# Antibody Fv mutations against a Halobacteriales transcription regulator

The most distinctive residue of this site was a tyrosine on one of the target's helices, where loops from both antibody chains met. The target was a transcription regulator from Halobacteriales, and the site ran from a helical patch bearing arginines across to neighbouring strands and loops.

Target sequence, possibly one domain of the protein: MSEERDPDVVFEALCSNHAREILVAAEDEPRSARSLAERCGTSLPTVYRRVNALVEQDLLEEVVRVADDGNHYTLYVSNLETIRLDVERTGFSATVRLKRDIVDRFGAFWRDLGDRPEEVGRTR

Starting Fv: VH: EVQLVESGGGLVQPGGSLRLSCAASGFTFSDHAMNWVRQAPGKGLEWVGQIMSKAYGGTTHYAESVKGRFTISRDDSKNSLYLQMNSLKTEDTAVYYCARELEYNPPALDYWGQGTTVTVSS VL: DIVMTQTPLSLSVTPGQPASISCKSSQSDEDEYFHRWINWVLQKPGQSPQRLIYEASVRFSGVPDRFSGSGSGTDFTLKISRVEAEDVGVYYCMQGLTPMTFGQGTKLEIK

Modelled complex:
């Protein structure tokens, strides 16, 4: 469902080419920060900076998984469907539409590990 | 059970070549970046290089001290990692370890082999 | 290259006492995410290195909880709350960005 957002916050979140490339790269499947860095041709520190900003704005979602040896890891999934920007007499307005439940989009992928959406990233 | 077994070490003269192998088992080898780390006698650990998994482009990176002389390759069908060492120098004398990176996490080396010894002397 | 500097280089500890090892990186810019690349490994006498800690503070599965890691910015610490005889060896910090680099190592001995 669509939500109004502060347009300056939306502009800030999407200002870098890497942020926009990350959203595209994480659209078709969950991806690690390492995968995003390779696909976007940038460094891991840059990717973490961008993904943390995008997660803070709900444009990416963190999905925590458990590896076979018991260690935890994080994958990222694009949550953004559309952004609508309107020019009005008082300034810009921004409306963001987020994608539907991540469980439905990748259901079989999650079943082996308990496929609940993760919202922990908001508290970091 | 994750196992990494290095082989191919030995005695070689300066300027010579040697090829090390690392046989992997107990995990999906093709999903992991792999590293070589060495340890000169009585010294600390020194990273030699890495090769990424195919999913991350299969690219290689090397320590400056070995760049141009060493080549890392992998054969995922044989679960094997290789280190081709050319133009060897006495300072390349070390135990060479094969090490696995975590698949999805930030880079960390979680499993190490027993090492194979390379001695470069005249 | 990022230089990792460990202190002390050698440490003698009475069994049951705590131990603390410091690792400092040469990276000059504060990066709130640099801790994500910080690892600790242990090399026991006559053995190959073994994993202890990743992301500065997360223990690998099977590592005893007497080991703890902390730190942020450029300063990182490994602590052992109660040293046991089996903890003898050389402890290395490392950072996982390419090129990966290790600290000099800290030899832990039993007094």
């Amino acid at each position: 469902m669509s939500e109004e957002r502060d347009p300056d916050v939306v502009f800030e979140a999407l200002c870098s080419n890497h942020a926009r490339e990350i959203l595209v790269a994480a659209e078709d499947e969950p991806r690690s920060a390492r995968s995003l860095a390779e696909r976007c041709g940038t460094s891991l520190p840059t990717v973490y900076r961008r993904v943390n900003a995008l997660v803070e704005q709900d444009l990416l979602e963190e999905v925590v998984r458990v590896a076979d040896d018991g260690n935890h890891y994080t994958l990222y999934v694009s949550n953004l469907e559309t952004i609508r920007l309107d020019v009005e007499r008082t300034g810009f307005s921004a409306t963001v539409r987020l994608k539907r439940d991540i469980v439905d989009r990748f259901g079989a992928f999650w079943r082996d590990l308990g496929d609940r959406p993760e919202e922990v990233g908001r508290t970091r | 059970e994750v196992q990494l077994v290095e082989s191919g070490g030995g005695l070689v003269q300066p300027g010579g070549s040697l090829r090390l192998s690392c046989a992997a088992s107990g995990f999906t080898f093709s999903d992991h970046a792999m590293n070589w780390v060495r340890q000169a006698p009585g010294k600390g650990l020194e990273w030699v290089g890495q090769i990424m998994s195919k999913a991350y482009g299969g690219t290689t990176h090397y320590a400056e001290s070995v760049k141009g002389r060493f080549t890392i390759s992998r054969d995922d069908s044989k679960n094997s990692l290789y280190l081709q060492m050319n133009s060897l120098k006495t300072e390349d004398t070390a135990v060479y370890y094969c090490a696995r990176e975590l698949e999805y996490n930030p880079p960390a080396l979680d499993y190490w082999g027993q090492g194979t010894t390379v001695t470069v002397s005249s | 290259d990022i230089v990792m500097t460990q202190t002390p280089l050698s440490l003698s500890v009475t069994p049951g006492q705590p131990a603390s090892i410091s690792c400092k990186s040469s990276q000059s810019d504060e990066d709130e995410y640099f801790h994500r690349w910080i690892n600790w490994v242990l090399q026991k006498p006559g053995q190959s290195p073994q994993r202890l800690i990743y992301e500065a503070s997360v223990r690998f599965s099977g590592v005893p909880d007497r080991f703890s890691g902390s730190g942020s910015g450029t300063d990182f610490t490994l602590k052992i709350s109660r040293v046991e005889a089996e903890d003898v060896g050389v402890y290395y910090c490392m950072q996982g960005l390419t090129p990966m680099t290790f600290g000099q190592g800290t030899k832990l001995e039993i007094k």

All structures and outcomes here were predicted by a model, and none was measured. Binder residues carry H: for the heavy chain or L: for the light chain, while target residues have no prefix. Numbering is sequential along each chain and follows no antibody scheme. Each mutant was made from, and compared with, the working design, meaning the best one up to that point.

## L:Tyr33Trp

The L:Tyr33Trp mutant was expected to be a weaker binder than the starting Fv and was not kept. In CDR-L1, L:Tyr33 had rested against Tyr48, the helical tyrosine, as well as Arg49 and Asn52, and had hydrogen bonded to Asn52. With tryptophan, the complex could not be modelled reliably. The larger ring may have fitted poorly in this version of the Fv, but there were no new contacts to confirm that.

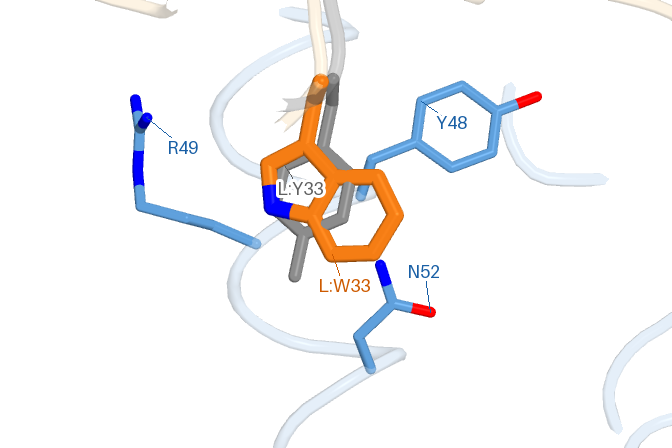
L:Tyr33Trp is shown with the old side chain in gray, the new one in orange, and target residues Tyr48, Arg49 and Asn52 in blue. These views use one predicted model apiece and draw its polar contacts as dashes; a bond that most other predictions lack is treated as absent in the text.

## H:Tyr104Asp

A weaker binder was also expected from H:Tyr104Asp, so the starting Fv remained the working design. This CDR-H3 tyrosine had lain against Ser32, Tyr73 and Leu75, whereas the mutant had no dependable placement on the target. A short, charged side chain was probably a poor substitute on that largely nonpolar patch, since it covers little surface and is costly to strip of water.

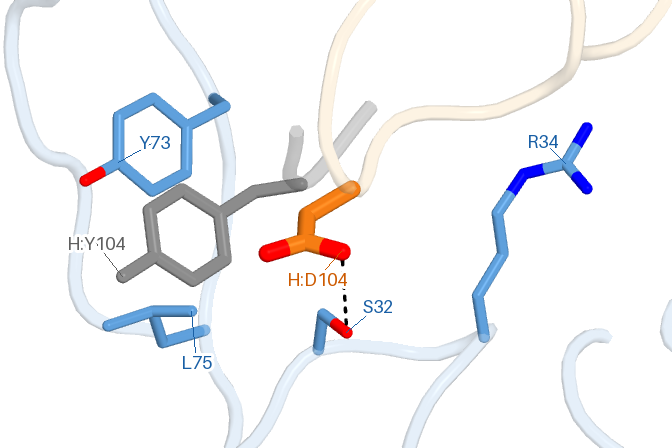
H:Tyr104Asp is shown beside target residues Ser32, Arg34, Tyr73 and Leu75.

## L:Val58Tyr

With L:Val58Tyr, the Fv was expected to be a stronger binder, and it became the working design. Neither the valine nor the tyrosine at this CDR-L2 position touched the target consistently at this stage, so direct contacts did not explain the gain.

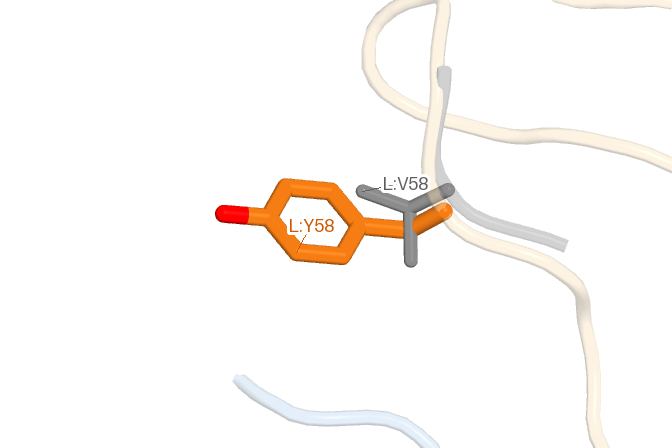
L:Val58Tyr is shown with no target residue near enough to draw.

## H:Tyr56Phe/H:Tyr104Leu/L:Tyr33Phe

The combination H:Tyr56Phe/H:Tyr104Leu/L:Tyr33Phe was expected to be a much weaker binder and was dropped. H:Tyr56 in CDR-H2 had covered Arg34, Ser35 and Glu38, and H:Tyr104 had reached Leu113 as well as its earlier partners. L:Tyr33 had still held its hydrogen bond to Asn52, which a phenylalanine side chain cannot make. No trustworthy complex emerged, and the loss could not be assigned to any one mutation.

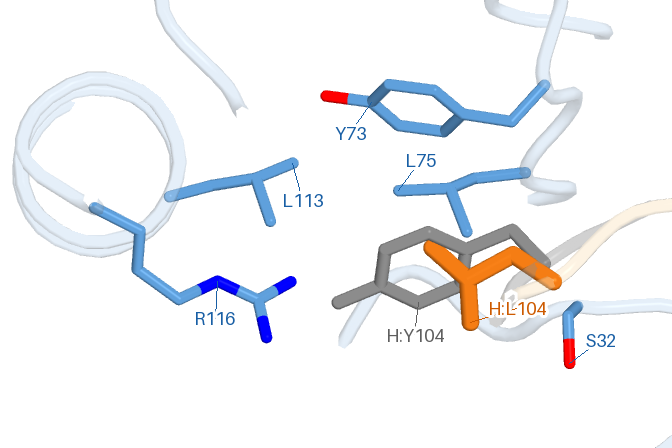
H:Tyr104Leu is shown with target residues Ser32, Tyr73, Leu75, Leu113 and Arg116.

## L:Tyr33Trp in the L:Tyr58 background

Made again, L:Tyr33Trp was expected to bind about as well as the working design, which stayed unchanged. The tryptophan leaned on Pro45, giving up the tyrosine's contacts with Tyr48, Arg49 and Asn52. Aromatic rings often sit well against proline, which may have offset those losses. The same mutation had thus fared differently in backgrounds only one residue apart.

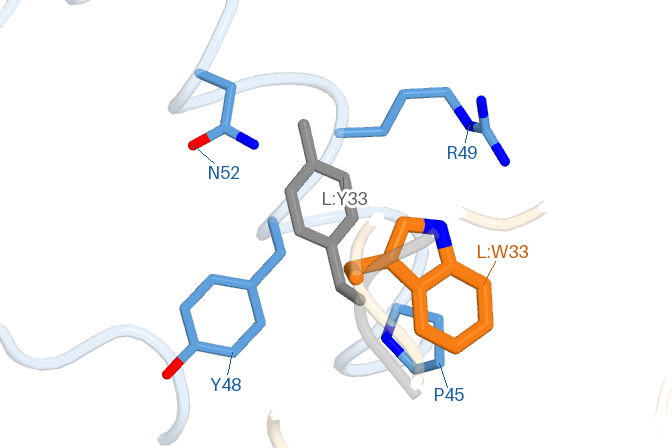
L:Tyr33Trp is shown with target residues Pro45, Tyr48, Arg49 and Asn52.

## H:Pro107Trp

H:Pro107Trp gave what was expected to be a far weaker binder, and the proline stayed. It had sat against Arg34 and Leu44, but the tryptophan mutant could not be positioned with any certainty. A plausible reading was that this part of CDR-H3 had too little room for a bulky indole.

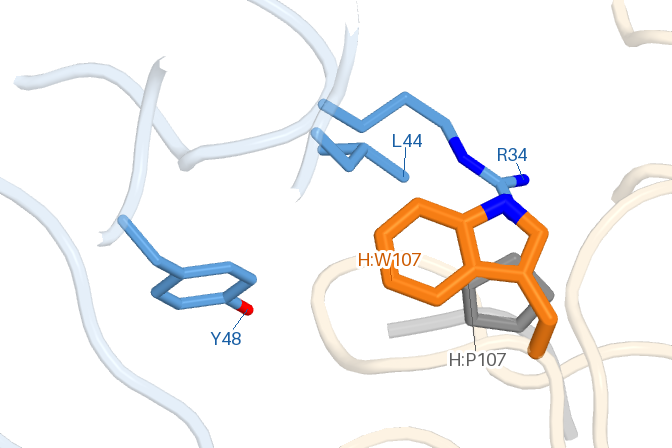
H:Pro107Trp is shown near target residues Arg34, Leu44 and Tyr48.

## H:Tyr56Asp/H:Tyr104Phe/H:Pro106Ala

Much weaker binding was predicted for H:Tyr56Asp/H:Tyr104Phe/H:Pro106Ala, which was set aside. The mutations removed the ring lying over Arg34, Ser35 and Glu38, the hydroxyl of H:Tyr104, and a proline that had touched Tyr48. Repulsion between the aspartate and Glu38 may have contributed, as may a looser CDR-H3. Without a reliable model of the complex, both remained guesses.

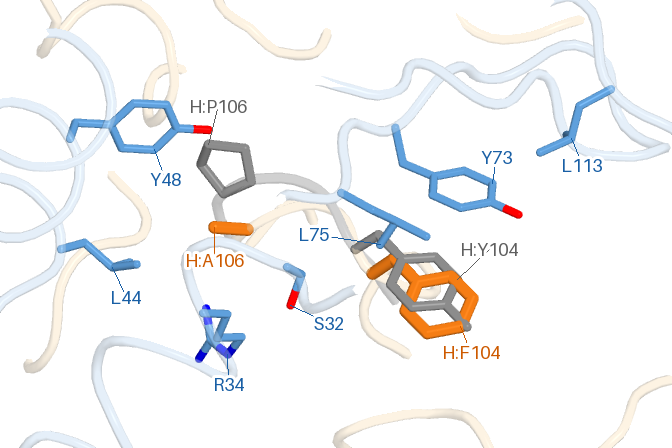
H:Tyr104Phe/H:Pro106Ala is shown with target residues Ser32, Arg34, Leu44, Tyr48, Tyr73, Leu75 and Leu113.

## L:Trp37Leu

The L:Trp37Leu mutant was expected to be a much stronger binder and took over as the working design. The CDR-L1 tryptophan had pressed against Leu44, Pro45 and Tyr48, while the leucine only grazed Leu44. Around it, salt bridges formed from L:Asp31 to Arg49 and from L:Arg36 to Glu62, and L:Tyr33 shifted from Arg49 to Pro45. H:Arg100 lost its salt bridge to Asp69, and H:Tyr104 lost touch with Leu75.

The smaller side chain may have let CDR-L1 settle where its charges could pair with the target's. If so, the tryptophan had been in the way despite its broad contact.

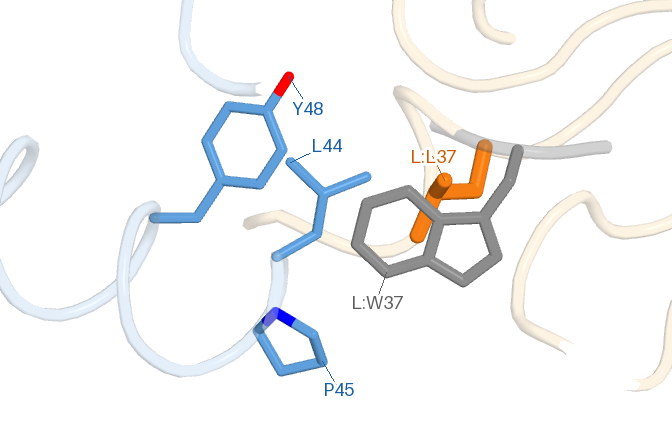
L:Trp37Leu is shown with target residues Leu44, Pro45 and Tyr48.

## L:Tyr33Ala

L:Tyr33Ala was expected to make a weaker binder and went no further. The tyrosine had spanned Pro45 and Tyr48, but alanine reached only Tyr48, suggesting that a ring was useful for covering this helix. H:Arg100 and L:Arg51 regained salt bridges to Asp69, and H:Tyr56 gained a hydrogen bond to the Ser35 backbone, yet these apparently did not compensate.

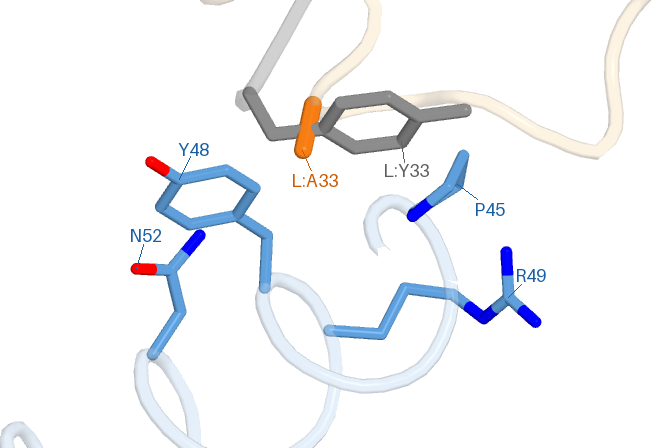
L:Tyr33Ala is shown beside target residues Pro45, Tyr48, Arg49 and Asn52.

## L:Tyr54Gln

The prediction for L:Tyr54Gln was a weaker binder, so the tyrosine was retained. Although a framework residue, it had lain against Asn71 and His72 and hydrogen bonded to both the backbone and side chain of His72. Glutamine merely brushed those residues. Elsewhere, H:Tyr104 recovered Leu75 and H:Pro106 left Tyr48. Glutamine can form hydrogen bonds too, but a rigid ring probably did better at filling the space and positioning a polar group.

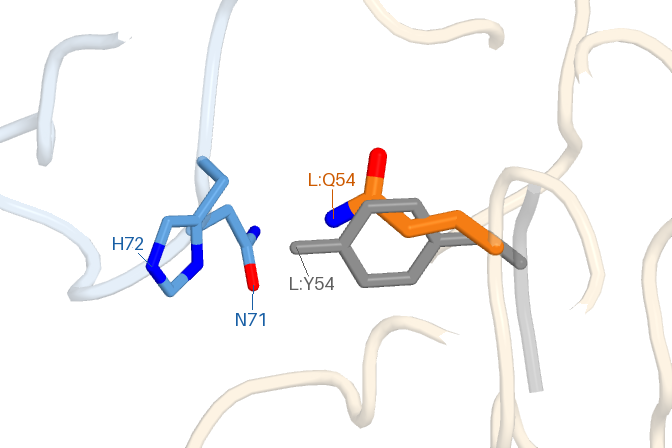
L:Tyr54Gln is shown with target residues Asn71 and His72.

## H:Tyr104Phe/L:Tyr54Phe/L:Leu97Gly

Together, H:Tyr104Phe/L:Tyr54Phe/L:Leu97Gly were expected to yield a far weaker binder, and none was carried forward. H:Phe104 kept Ser32 and Tyr73 and added Leu75 and Leu113. L:Phe54 stayed against Asn71 and His72 without the hydrogen bonds, and L:Gly97 in CDR-L3 gave up the leucine's contact with Pro45.

The salt bridges to Arg49 and Glu62 also disappeared, although L:Asp31 now touched Pro45 and L:Tyr33 regained Arg49 and its hydrogen bond to Asn52. The light-chain losses looked the likelier cause, but none of these mutations was tested alone.

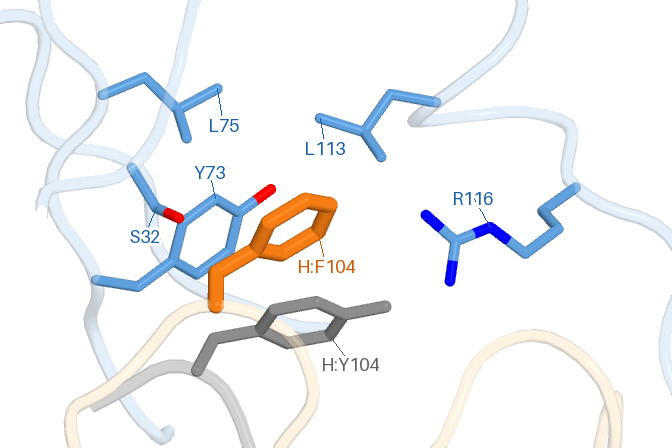
H:Tyr104Phe is shown with target residues Ser32, Tyr73, Leu75, Leu113 and Arg116.

## H:Tyr104Ile

A much weaker binder was expected from H:Tyr104Ile, leaving the working design as it was. The tyrosine had contacted Ser32 and Tyr73, and with isoleucine no convincing bound arrangement was found. Taken with the aspartate result, this suggested that the position favored a flat aromatic ring, and that hydrophobicity alone was not enough.

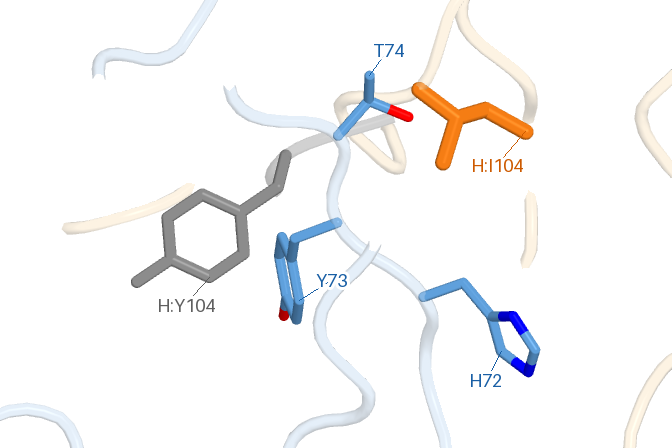
H:Tyr104Ile is shown with the old binder laid onto the new pose, beside target residues His72, Tyr73 and Thr74.

## L:Arg36Ile

The L:Arg36Ile mutant was expected to be a weaker binder and was discarded. The arginine had lain along Tyr48 while pairing with Glu62. Isoleucine touched Leu44 and Tyr48 but had no charge to offer, which probably accounted for part of the decline. L:Tyr58 also lost a contact it had by then acquired with His72, and L:Leu97 left Pro45. Renewed contacts from H:Tyr104 to Leu75 and from L:Tyr33 to Arg49 and Asn52 did not appear to make up the difference.

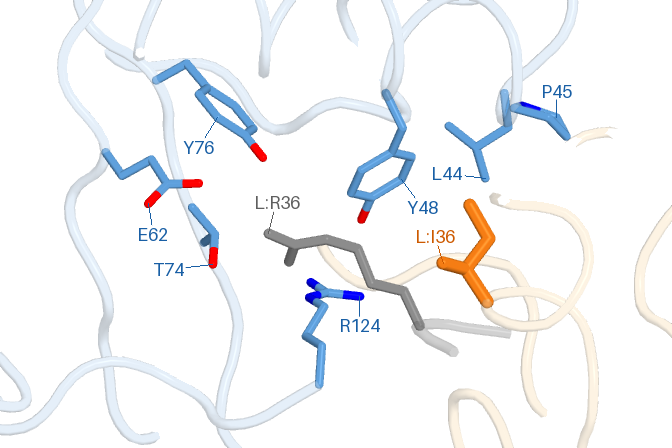
L:Arg36Ile is shown among target residues Leu44, Pro45, Tyr48, Glu62, Thr74, Tyr76 and Arg124.

## H:Pro107Gly/L:Glu30Asp/L:Tyr33Trp

With H:Pro107Gly/L:Glu30Asp/L:Tyr33Trp, the Fv was expected to be a stronger binder, and all three mutations were kept. L:Asp30 formed a salt bridge with Arg49, where the glutamate had made no lasting contact. L:Trp33 covered Arg49 in addition to the tyrosine's Pro45 and Tyr48.

H:Gly107 only skimmed Arg34, against which the proline had rested, but H:Met52 moved onto Arg34 and H:Pro106 traded Tyr48 for Arg34 and Leu44. The backbones of H:Leu102 and H:Asn105 lost their hydrogen bonds to Arg34. Closer engagement of Arg49 and a rearranged CDR-H3 could each have helped, so the credit belonged to the set.

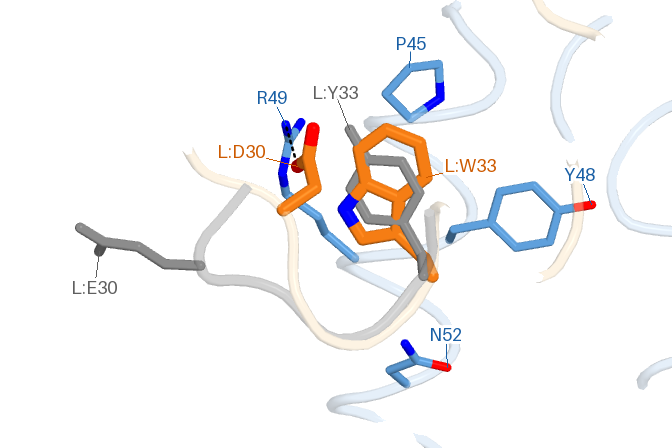
L:Tyr33Trp/L:Glu30Asp is shown with target residues Pro45, Tyr48, Arg49 and Asn52.

## The final design and what the predictions favored

The best design of the series carried H:Pro107Gly/L:Glu30Asp/L:Tyr33Trp/L:Trp37Leu/L:Val58Tyr. It was expected to be a much stronger binder than the starting Fv, and its interface was modelled with confidence.

Final Fv: VH: EVQLVESGGGLVQPGGSLRLSCAASGFTFSDHAMNWVRQAPGKGLEWVGQIMSKAYGGTTHYAESVKGRFTISRDDSKNSLYLQMNSLKTEDTAVYYCARELEYNPGALDYWGQGTTVTVSS VL: DIVMTQTPLSLSVTPGQPASISCKSSQSDDDEWFHRLINWVLQKPGQSPQRLIYEASYRFSGVPDRFSGSGSGTDFTLKISRVEAEDVGVYYCMQGLTPMTFGQGTKLEIK

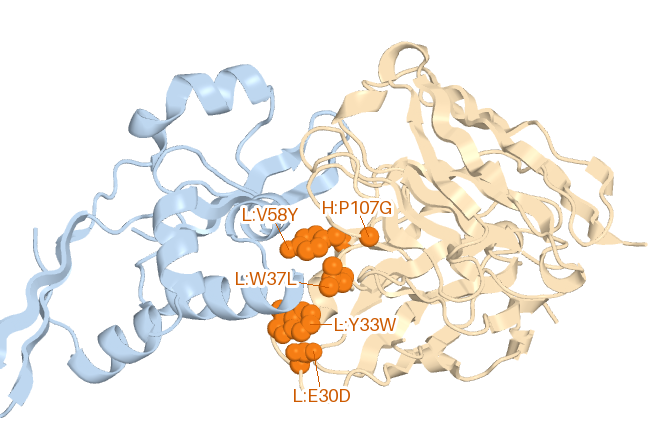
The whole final complex is shown with the target in pale blue, the binder in pale orange, and side chains that differ from the start as orange spheres.

Around Pro45 and Tyr48, the predictions favored an aromatic ring at L:33, with the choice of tyrosine or tryptophan depending on context, and leucine over tryptophan at L:37. They also favored arginine at L:36 facing Glu62, and the best designs placed a CDR-L1 aspartate by Arg49 and L:Leu97 against Pro45.

Along the strand, they favored tyrosine at H:104 against Tyr73 and tyrosine at L:54, hydrogen bonded to His72. Tyrosine was preferred at L:58 too, for less clear reasons. Arg34 ended up paired with H:Glu101 and surrounded by H:Met52, H:Tyr56 and H:Pro106, though none of these was varied alone.

The changes to avoid, by these predictions, were adding bulk at L:37 or H:107, removing the ring at H:104, L:33 or L:54, and giving up the charge at L:36. Salt bridges to Asp69 appeared dispensable, and extra contacts alone were a poor guide to predicted binding strength.